The target is the tRNA-intron lyase of Theileria.

Target sequence: MSVESLDFQQLIQLEGDPVESIIKYFNKAGYIAADGSKFGGNLVIYSPAGPELTHSKYLLFLIEPKVTWRDIISYYRVASQTAKIPLLAQIYKENKIRLIQLNKLST

Starting binder: DSSSFMFVLEIVVKVDDEDEEEVVKKAAKSVEDISLSRVDVERKGDGIFRFRIEVNSEKVMEAVNKLFNALESQ

Folding the sequences together gives this model.
Amino acid sequence: MSVESLDFQQLIQLEGDPVESIIKYFNKAGYIAADGSKFGGNLVIYSPAGPELTHSKYLLFLIEPKVTWRDIISYYRVASQTAKIPLLAQIYKENKIRLIQLNKLST
Amino acid sequence: DSSSFMFVLEIVVKVDDEDEEEVVKKAAKSVEDISLSRVDVERKGDGIFRFRIEVNSEKVMEAVNKLFNALESQ
Repeated sequence: MSVESLDFQQLIQLEGDPVESIIKYFNKAGYIAADGSKFGGNLVIYSPAGPELTHSKYLLFLIEPKVTWRDIISYYRVASQTAKIPLLAQIYKENKIRLIQLNKLST
Repeated sequence: DSSSFMFVLEIVVKVDDEDEEEVVKKAAKSVEDISLSRVDVERKGDGIFRFRIEVNSEKVMEAVNKLFNALESQ
């Protein structure tokens, strides 16, 4: 089940702390962004209450420049343990954050 | 075990260039030399495009970087 995508995903302007910038972005878009450490990630993101709730549970990981493919597999596994979709956030050009939704390709 | 993972990347961007469709088409093509299949591009709104990229776990960040580098070089 991999086809639901993050329709509001765009480049986010970095305004100081990256995690706070991401929280502000999602809150402005009507989402609930909260601390994700209980789930093993940086943030957990829920859509507003309503029909989209089951498809908008994301676990966000702020990835570092040295991120490895093993780290990425680990992020996927951590998010899967709580039925969340891994969302990777990368700092870009020192002043922007870009988002990548990651799903396992079924074969 | 871990090295056998294949992923679908979904990336949404806003493109402000006048020839936005050519920009996204070239960006998608630039990733296809390392992706597992053709890169799908779907227009989601005014200047908003969604890329769907299938890659081996080892190529995830390379694909991300190639996509964004191509989007910026236009």

All structures and binding effects here are computed rather than measured, and they may be mistaken.

## Trial 1: L9K

L9, on the binder's first strand, rests against the target's I100. Swapping it for lysine is predicted to be strongly deleterious, and the starting design stays. The complex no longer has a reliable modelled arrangement, so there are no new contacts to read. The likely problem is the cost of burying a charge against a hydrophobic side chain.

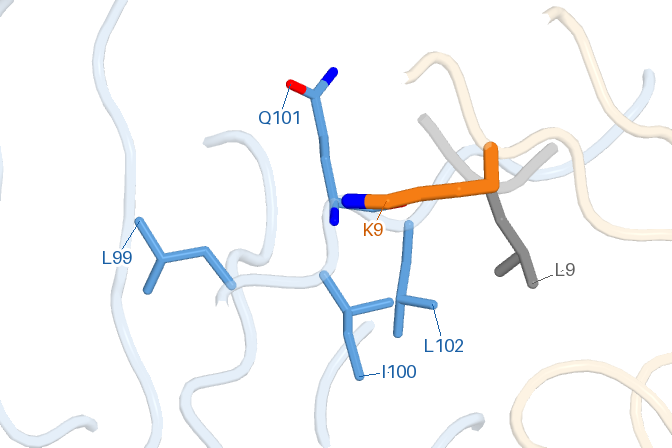
Binder swap L9K near target L99, I100, Q101 and L102, with the old side chain gray, the new one orange and the target's residues blue. Throughout, dashed lines are the polar contacts of just the one model drawn; the description keeps to bonds found in a majority of the models.

## Trial 2: E10D + E54L

The binder's E10 pairs its backbone with target Q101, while E54, on the third strand, lies against target L105. With both swaps, predicted affinity decreases, and they are dropped. D10 keeps the backbone hydrogen bond and also packs against Q101, and L54 still meets L105. Leucine beside leucine looks a natural match, and these contacts do not explain the loss.

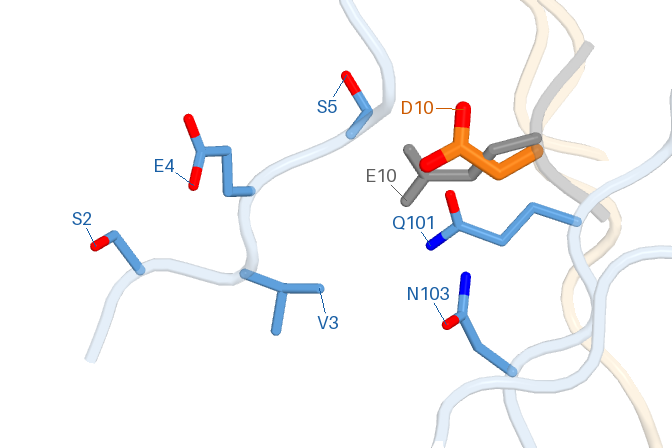
Binder swap E10D, with target E4, S5, Q101 and N103.

## Trial 3: L36F

L36 sits in a binder loop and only grazes target L105. The phenylalanine variant scores below the starting design and is set aside. F36 finds no lasting contact with the target, although binder V12 now reaches target L6. The ring may simply add bulk that the loop accommodates poorly.

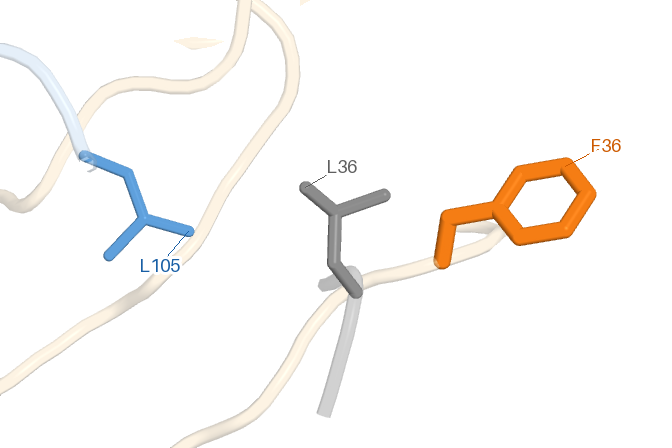
Binder swap L36F, with target L105.

## Trial 4: S3A

S3, in the loop at the binder's N-terminus, brushes target W69. Alanine here is predicted to be neutral, so serine stays. A3 makes the same glancing contact, which suggests that the hydroxyl contributes little.

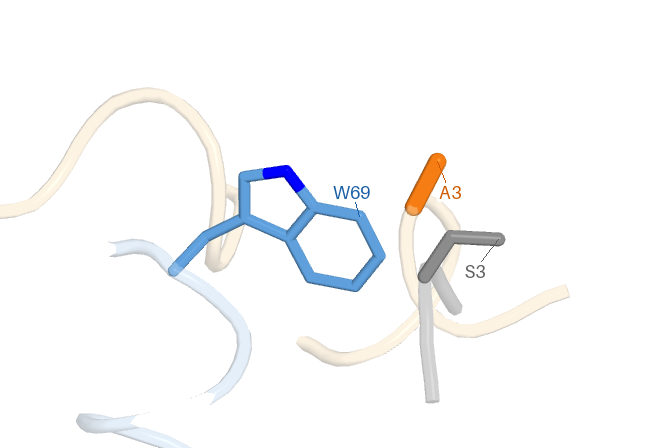
Binder swap S3A, with target W69.

## Trial 5: E10D + E54A

These swaps again replace the binder glutamates that meet the target's Q101 backbone and L105 side chain. The pair scores level with the starting design and is not kept. D10 behaves as before, while A54 nearly loses touch with L105. Since trial 2 differs only at position 54, its loss points to the leucine. Evidently a larger hydrophobic side chain is no advantage here.

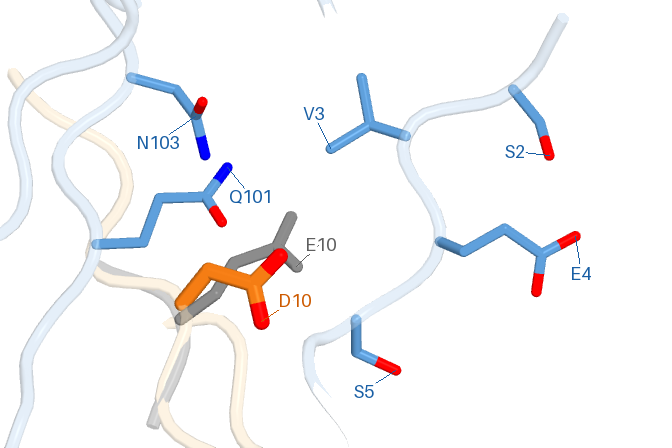
Binder swap E10D, with target E4, S5, Q101 and N103.

## Trial 6: E10Q + E54Q

The same binder glutamates, E10 paired with target Q101 and E54 against target L105, become amides of similar size. Predicted affinity increases, and this becomes the best design so far, with both swaps carried forward.

The binder's Q10 keeps the backbone pairing, packs against Q101, and adds hydrogen bonds to target N103 and the backbone of target E4. Q54 stays on L105. Glutamine can donate hydrogen bonds as well as accept them, and shedding negative charge may help near the target's acidic E4 and D7. Neither swap is tested alone, so the credit belongs to the pair.

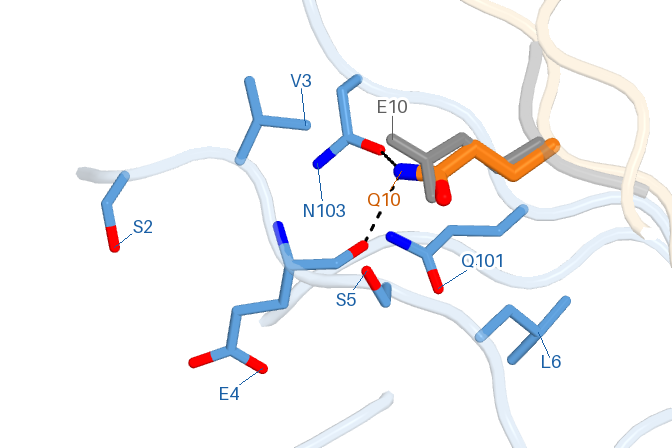
Binder swap E10Q, with target E4, S5, L6, Q101 and N103.

## Trial 7: V64A

V64, on the binder's second helix, contacts target R98 and I100. Trimming it to alanine leaves predicted affinity about the same, and valine is retained. A64 holds only I100, but binder M61 now also reaches I100 and binder L9 reaches target L102. Binder N65 moves its hydrogen bond from target R98 to Q90, and binder R50 loses a salt bridge to target D7. The neighbors seem to compensate for the smaller side chain.

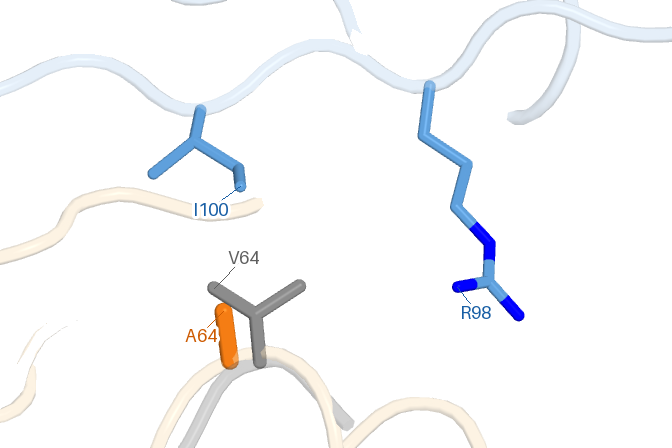
Binder swap V64A, with target R98 and I100.

## Trial 8: S57L

The binder's S57, also on the second helix, lies against target I73. Leucine is predicted to be beneficial, and it joins the two glutamines in the best design so far. L57 spreads across W69, I72 and I73 on the target's helix, while binder F7 gives up its contacts with I72 and I73. The gain probably comes from covering this hydrophobic patch with a nonpolar side chain in place of a small polar one.

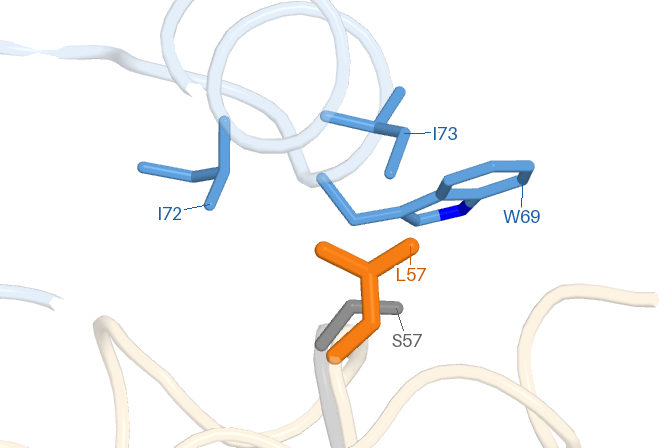
Binder swap S57L, with target W69, I72 and I73.

## Trial 9: I11V + E58K

Binder I11, on the first strand, contacts target I100, and E58, on the second helix, leans on target W69. Predicted affinity is lower with these swaps, and neither is kept. V11 and K58 retain the same partners. Binder F7 gains target I73 and N103, but binder S2, F5 and V64 lose target W69, Y76 and R98, respectively. Either the shorter side chain or the reversed charge could be responsible.

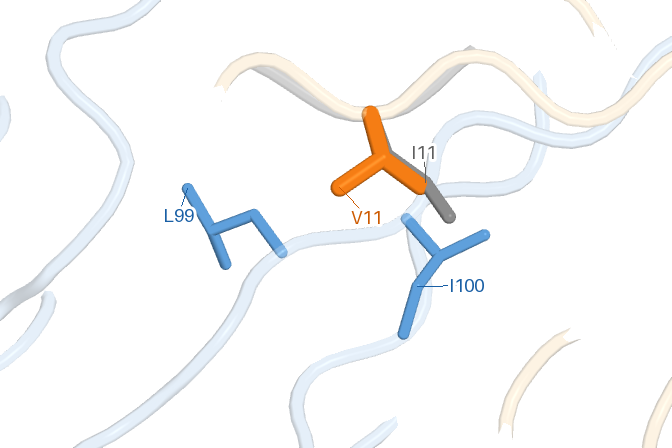
Binder swap I11V, with target L99 and I100.

## Trial 10: K44I + F68M

K44, on the binder's second strand, now only skims target D7, whereas F68, on the second helix, sits against target L11, Y92 and R98. The variant scores below the best design so far and is discarded. I44 remains peripheral, and M68 keeps only R98. The binder's N65 loses its hydrogen bond to R98, its E72 no longer packs against Y92, and its L9 shifts from target I100 to L102. Removing the ring is the likelier cause, though the pair cannot establish that.

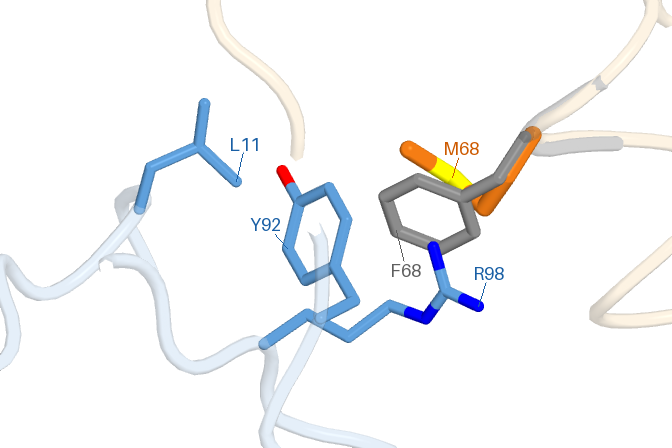
Binder swap F68M, with target L11, Y92 and R98.

## Trial 11: S3A + F68M

In the best design so far, binder S3 has no persistent partner, while F68 spans target L11, Y92 and R98. This combination is predicted to be deleterious and goes no further. A3 stays clear of the target, and M68 again holds only R98. Binder V64 and N65 lose R98, and binder E72 loosens from Y92. Because S3A was neutral earlier, suspicion falls on the methionine.

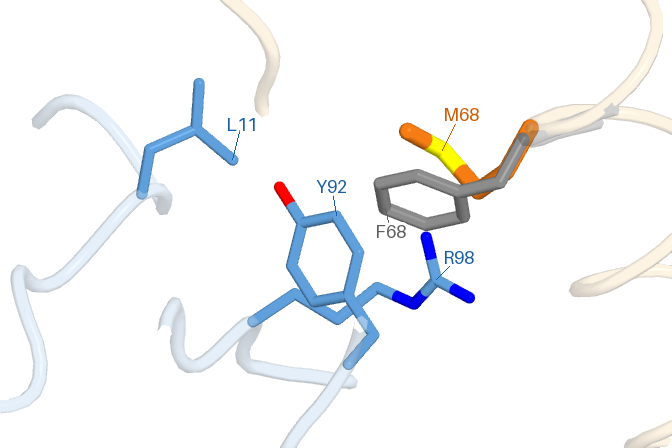
Binder swap F68M, with target L11, Y92 and R98.

## Trial 12: I11V + L67V

The binder's I11 touches target I100, while L67, on the second helix, makes no regular contact with the target. Shortening both decreases predicted affinity, so both stay as they were. V11 still meets I100, and V67 stays off the target. Contacts even appear, including binder F7 with target N103 and binder L9 with target L102. Looser packing at position 11 could outweigh these, as could valine's poorer fit in a helix at position 67.

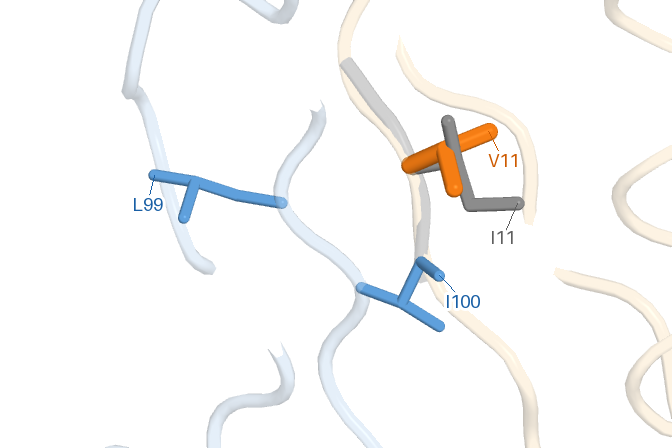
Binder swap I11V, with target L99 and I100.

## Trial 13: S3A + L9A

Binder S3 has no settled contact, and L9 lies against target I100. The double alanine variant has lower predicted affinity and is dropped. A3 now rests on target W69, but A9 only grazes target I100, Q101 and L102. Binder F5, V64 and F68 also lose target Y76, R98 and Y92, respectively. Together with the lysine result, this suggests that position 9 needs both bulk and nonpolar character.

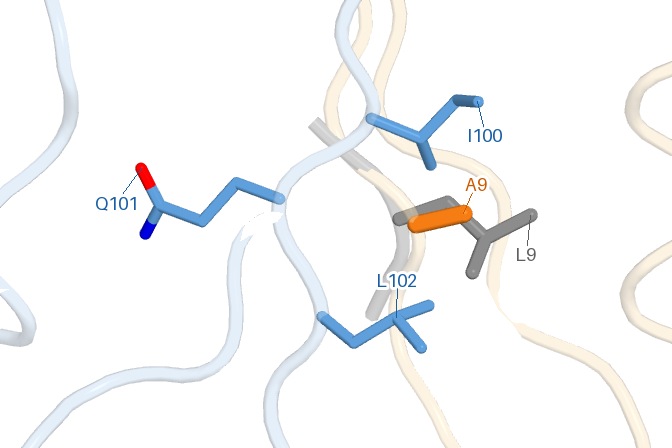
Binder swap L9A, with target I100, Q101 and L102.

## Trial 14: V8S

The binder's V8 pairs its backbone with target N103 and sets its side chain against target L105. Serine scores about even with the best design so far and is not adopted. S8 preserves both interactions, while binder L9 gains target L102 and binder F5 loses target Y76. This position probably works mainly through its backbone, leaving some freedom in the side chain.

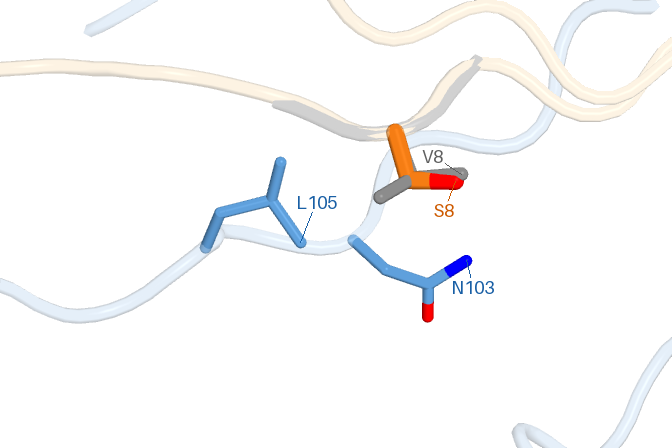
Binder swap V8S, with target N103 and L105.

## Trial 15: I11V

Here the binder isoleucine that contacts target I100 is shortened with no other change. Predicted affinity decreases, and I11 stays. V11 still touches I100, and binder L9 adds target L102, so no lost partner explains the result. The missing methyl group presumably leaves a less snug fit. This swap alone could account for the losses in trials 9 and 12, leaving the effects of E58K and L67V unresolved.

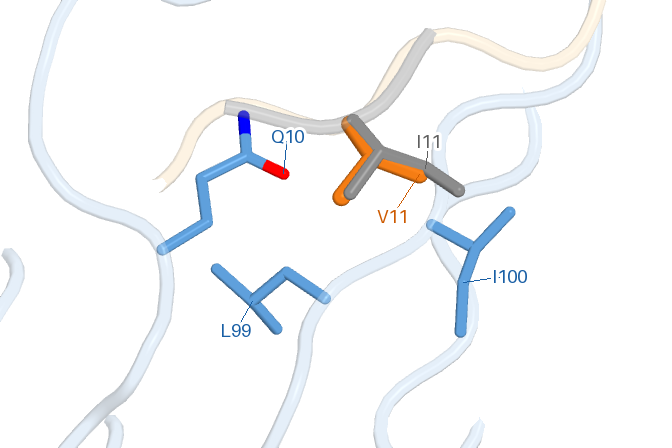
Binder swap I11V, with target Q10, L99 and I100.

## Trial 16: F68M

Binder F68, which contacts target L11, Y92 and R98, is now swapped alone. Methionine is predicted to be deleterious, so the ring is kept. M68 once more loses L11 and Y92. Binder V64 and N65 let go of R98, and binder E72 stops packing against target K93. A flexible chain apparently cannot replace the broad aromatic face, which may also steady its neighbors. That would be enough to explain trials 10 and 11.

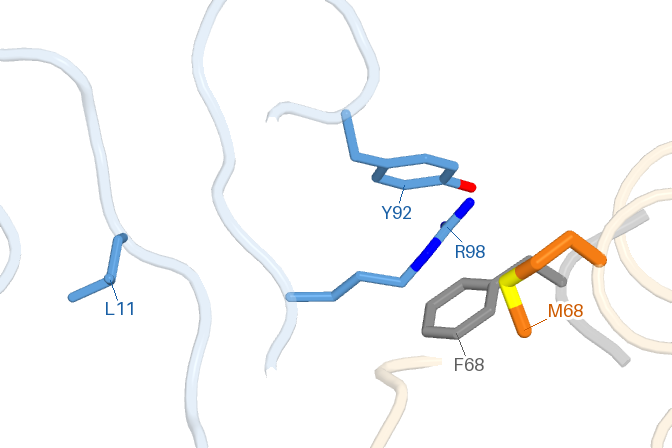
Binder swap F68M, with target L11, Y92 and R98.

## Trial 17: M61R

M61 extends from the binder's second helix to the target's loop residues I63 and V67. With arginine, predicted affinity is far lower, and the swap is rejected. R61 keeps V67 but loses I63, and binder V64 loses target R98. The charge is probably poorly solvated in this hydrophobic site, and the nearby target K66 and R98 may repel it.

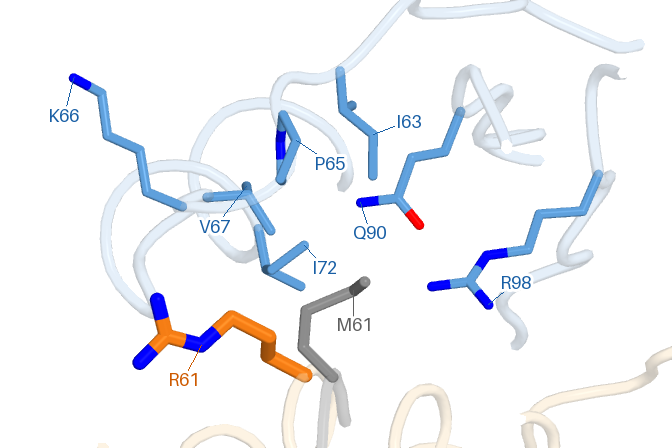
Binder swap M61R, with target I63, K66, V67, I72 and R98.

## Trial 18: K14E + E72N

K14, on the binder's first strand, contacts the target's Q10. Binder E72, late in the second helix, packs against target Y92 and K93, with a hydrogen bond to the former and a salt bridge to the latter. The pair scores below the best design so far and is left behind. E14 merely brushes target Q9. N72 hydrogen bonds to Y92 and K93 but gives up the salt bridge and the packing against Y92. Losing the charge pair is a plausible cause, although K14E may contribute.

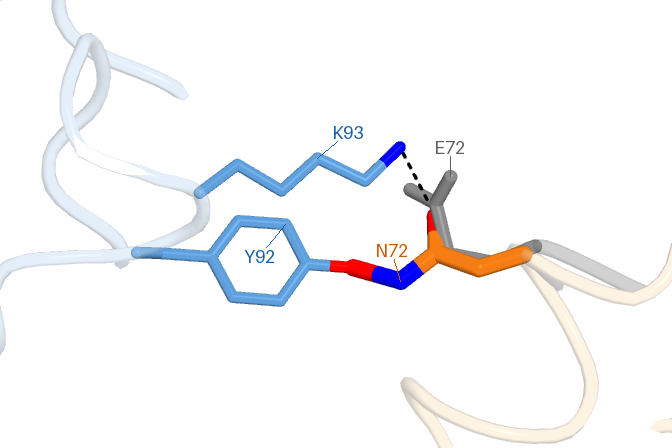
Binder swap E72N, with target Y92 and K93.

## Trial 19: I11L + K44A

Binder I11 sits against target I100, and K44 makes only a fleeting contact with target D7. Together these swaps are predicted to be strongly deleterious, and neither is kept. The binder's L11 still meets I100, while A44 leaves the target. Binder L9 and V12 gain target L102 and L6, but binder V64 and N65 lose target R98, and F68 loses target Y92. Leucine's different branching may disturb how the binder's strand and helix sit together, though a cost from K44A cannot be excluded.

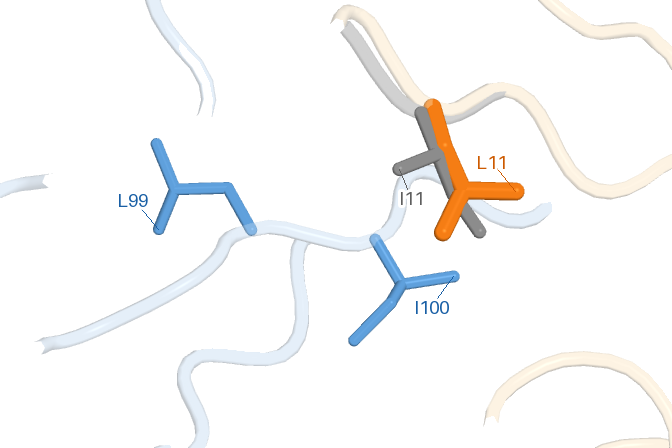
Binder swap I11L, with target L99 and I100.

## The final design

The overall best is the design from trial 8, carrying E10Q + E54Q + S57L. It scores far above the starting design, and its interface is modelled with confidence.

Final binder: DSSSFMFVLQIVVKVDDEDEEEVVKKAAKSVEDISLSRVDVERKGDGIFRFRIQVNLEKVMEAVNKLFNALESQ

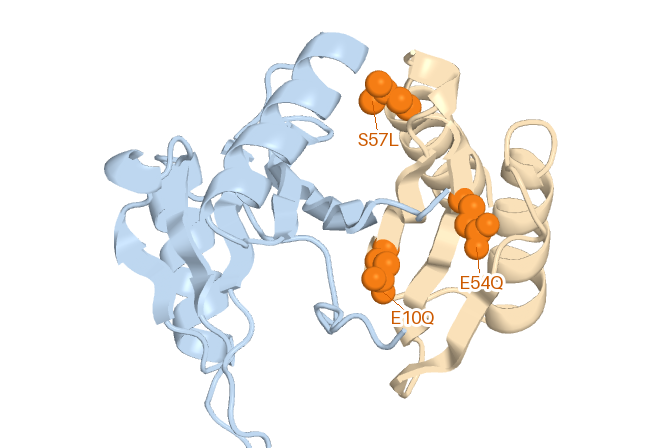
The final complex, with the target pale blue, the binder pale orange and the side chains that differ from the start as orange spheres.

## What this target wants

The predictions favor a binder strand whose backbone, at positions 6, 8 and 10, pairs with target L105, N103 and Q101. Position 8 tolerates serine, but the side chains facing target I100 are more demanding: leucine is favored at 9 and isoleucine at 11. Glutamines at 10 and 54 are favored as a pair, with the former hydrogen bonding to N103.

Along the binder's second helix, the predictions favor leucine at 57 over the target's W69, I72 and I73, methionine at 61 against I63 and V67, and phenylalanine at 68 against L11, Y92 and R98. Position 64 can be smaller. Glutamate at 72, paired with target K93, looks worth keeping, though it is never tested alone. Binder F5 and F7 cover target Y76 and K104, but their importance is untested.

Above all, the predictions argue against positive charge at the hydrophobic positions 9 and 61. They also disfavor shrinking 9 or 11, removing the ring at 68, and adding hydrophobic bulk at 36 or 54. Even a conservative swap that keeps its contacts can lower predicted affinity, so side chain shape appears to matter along with hydrophobicity.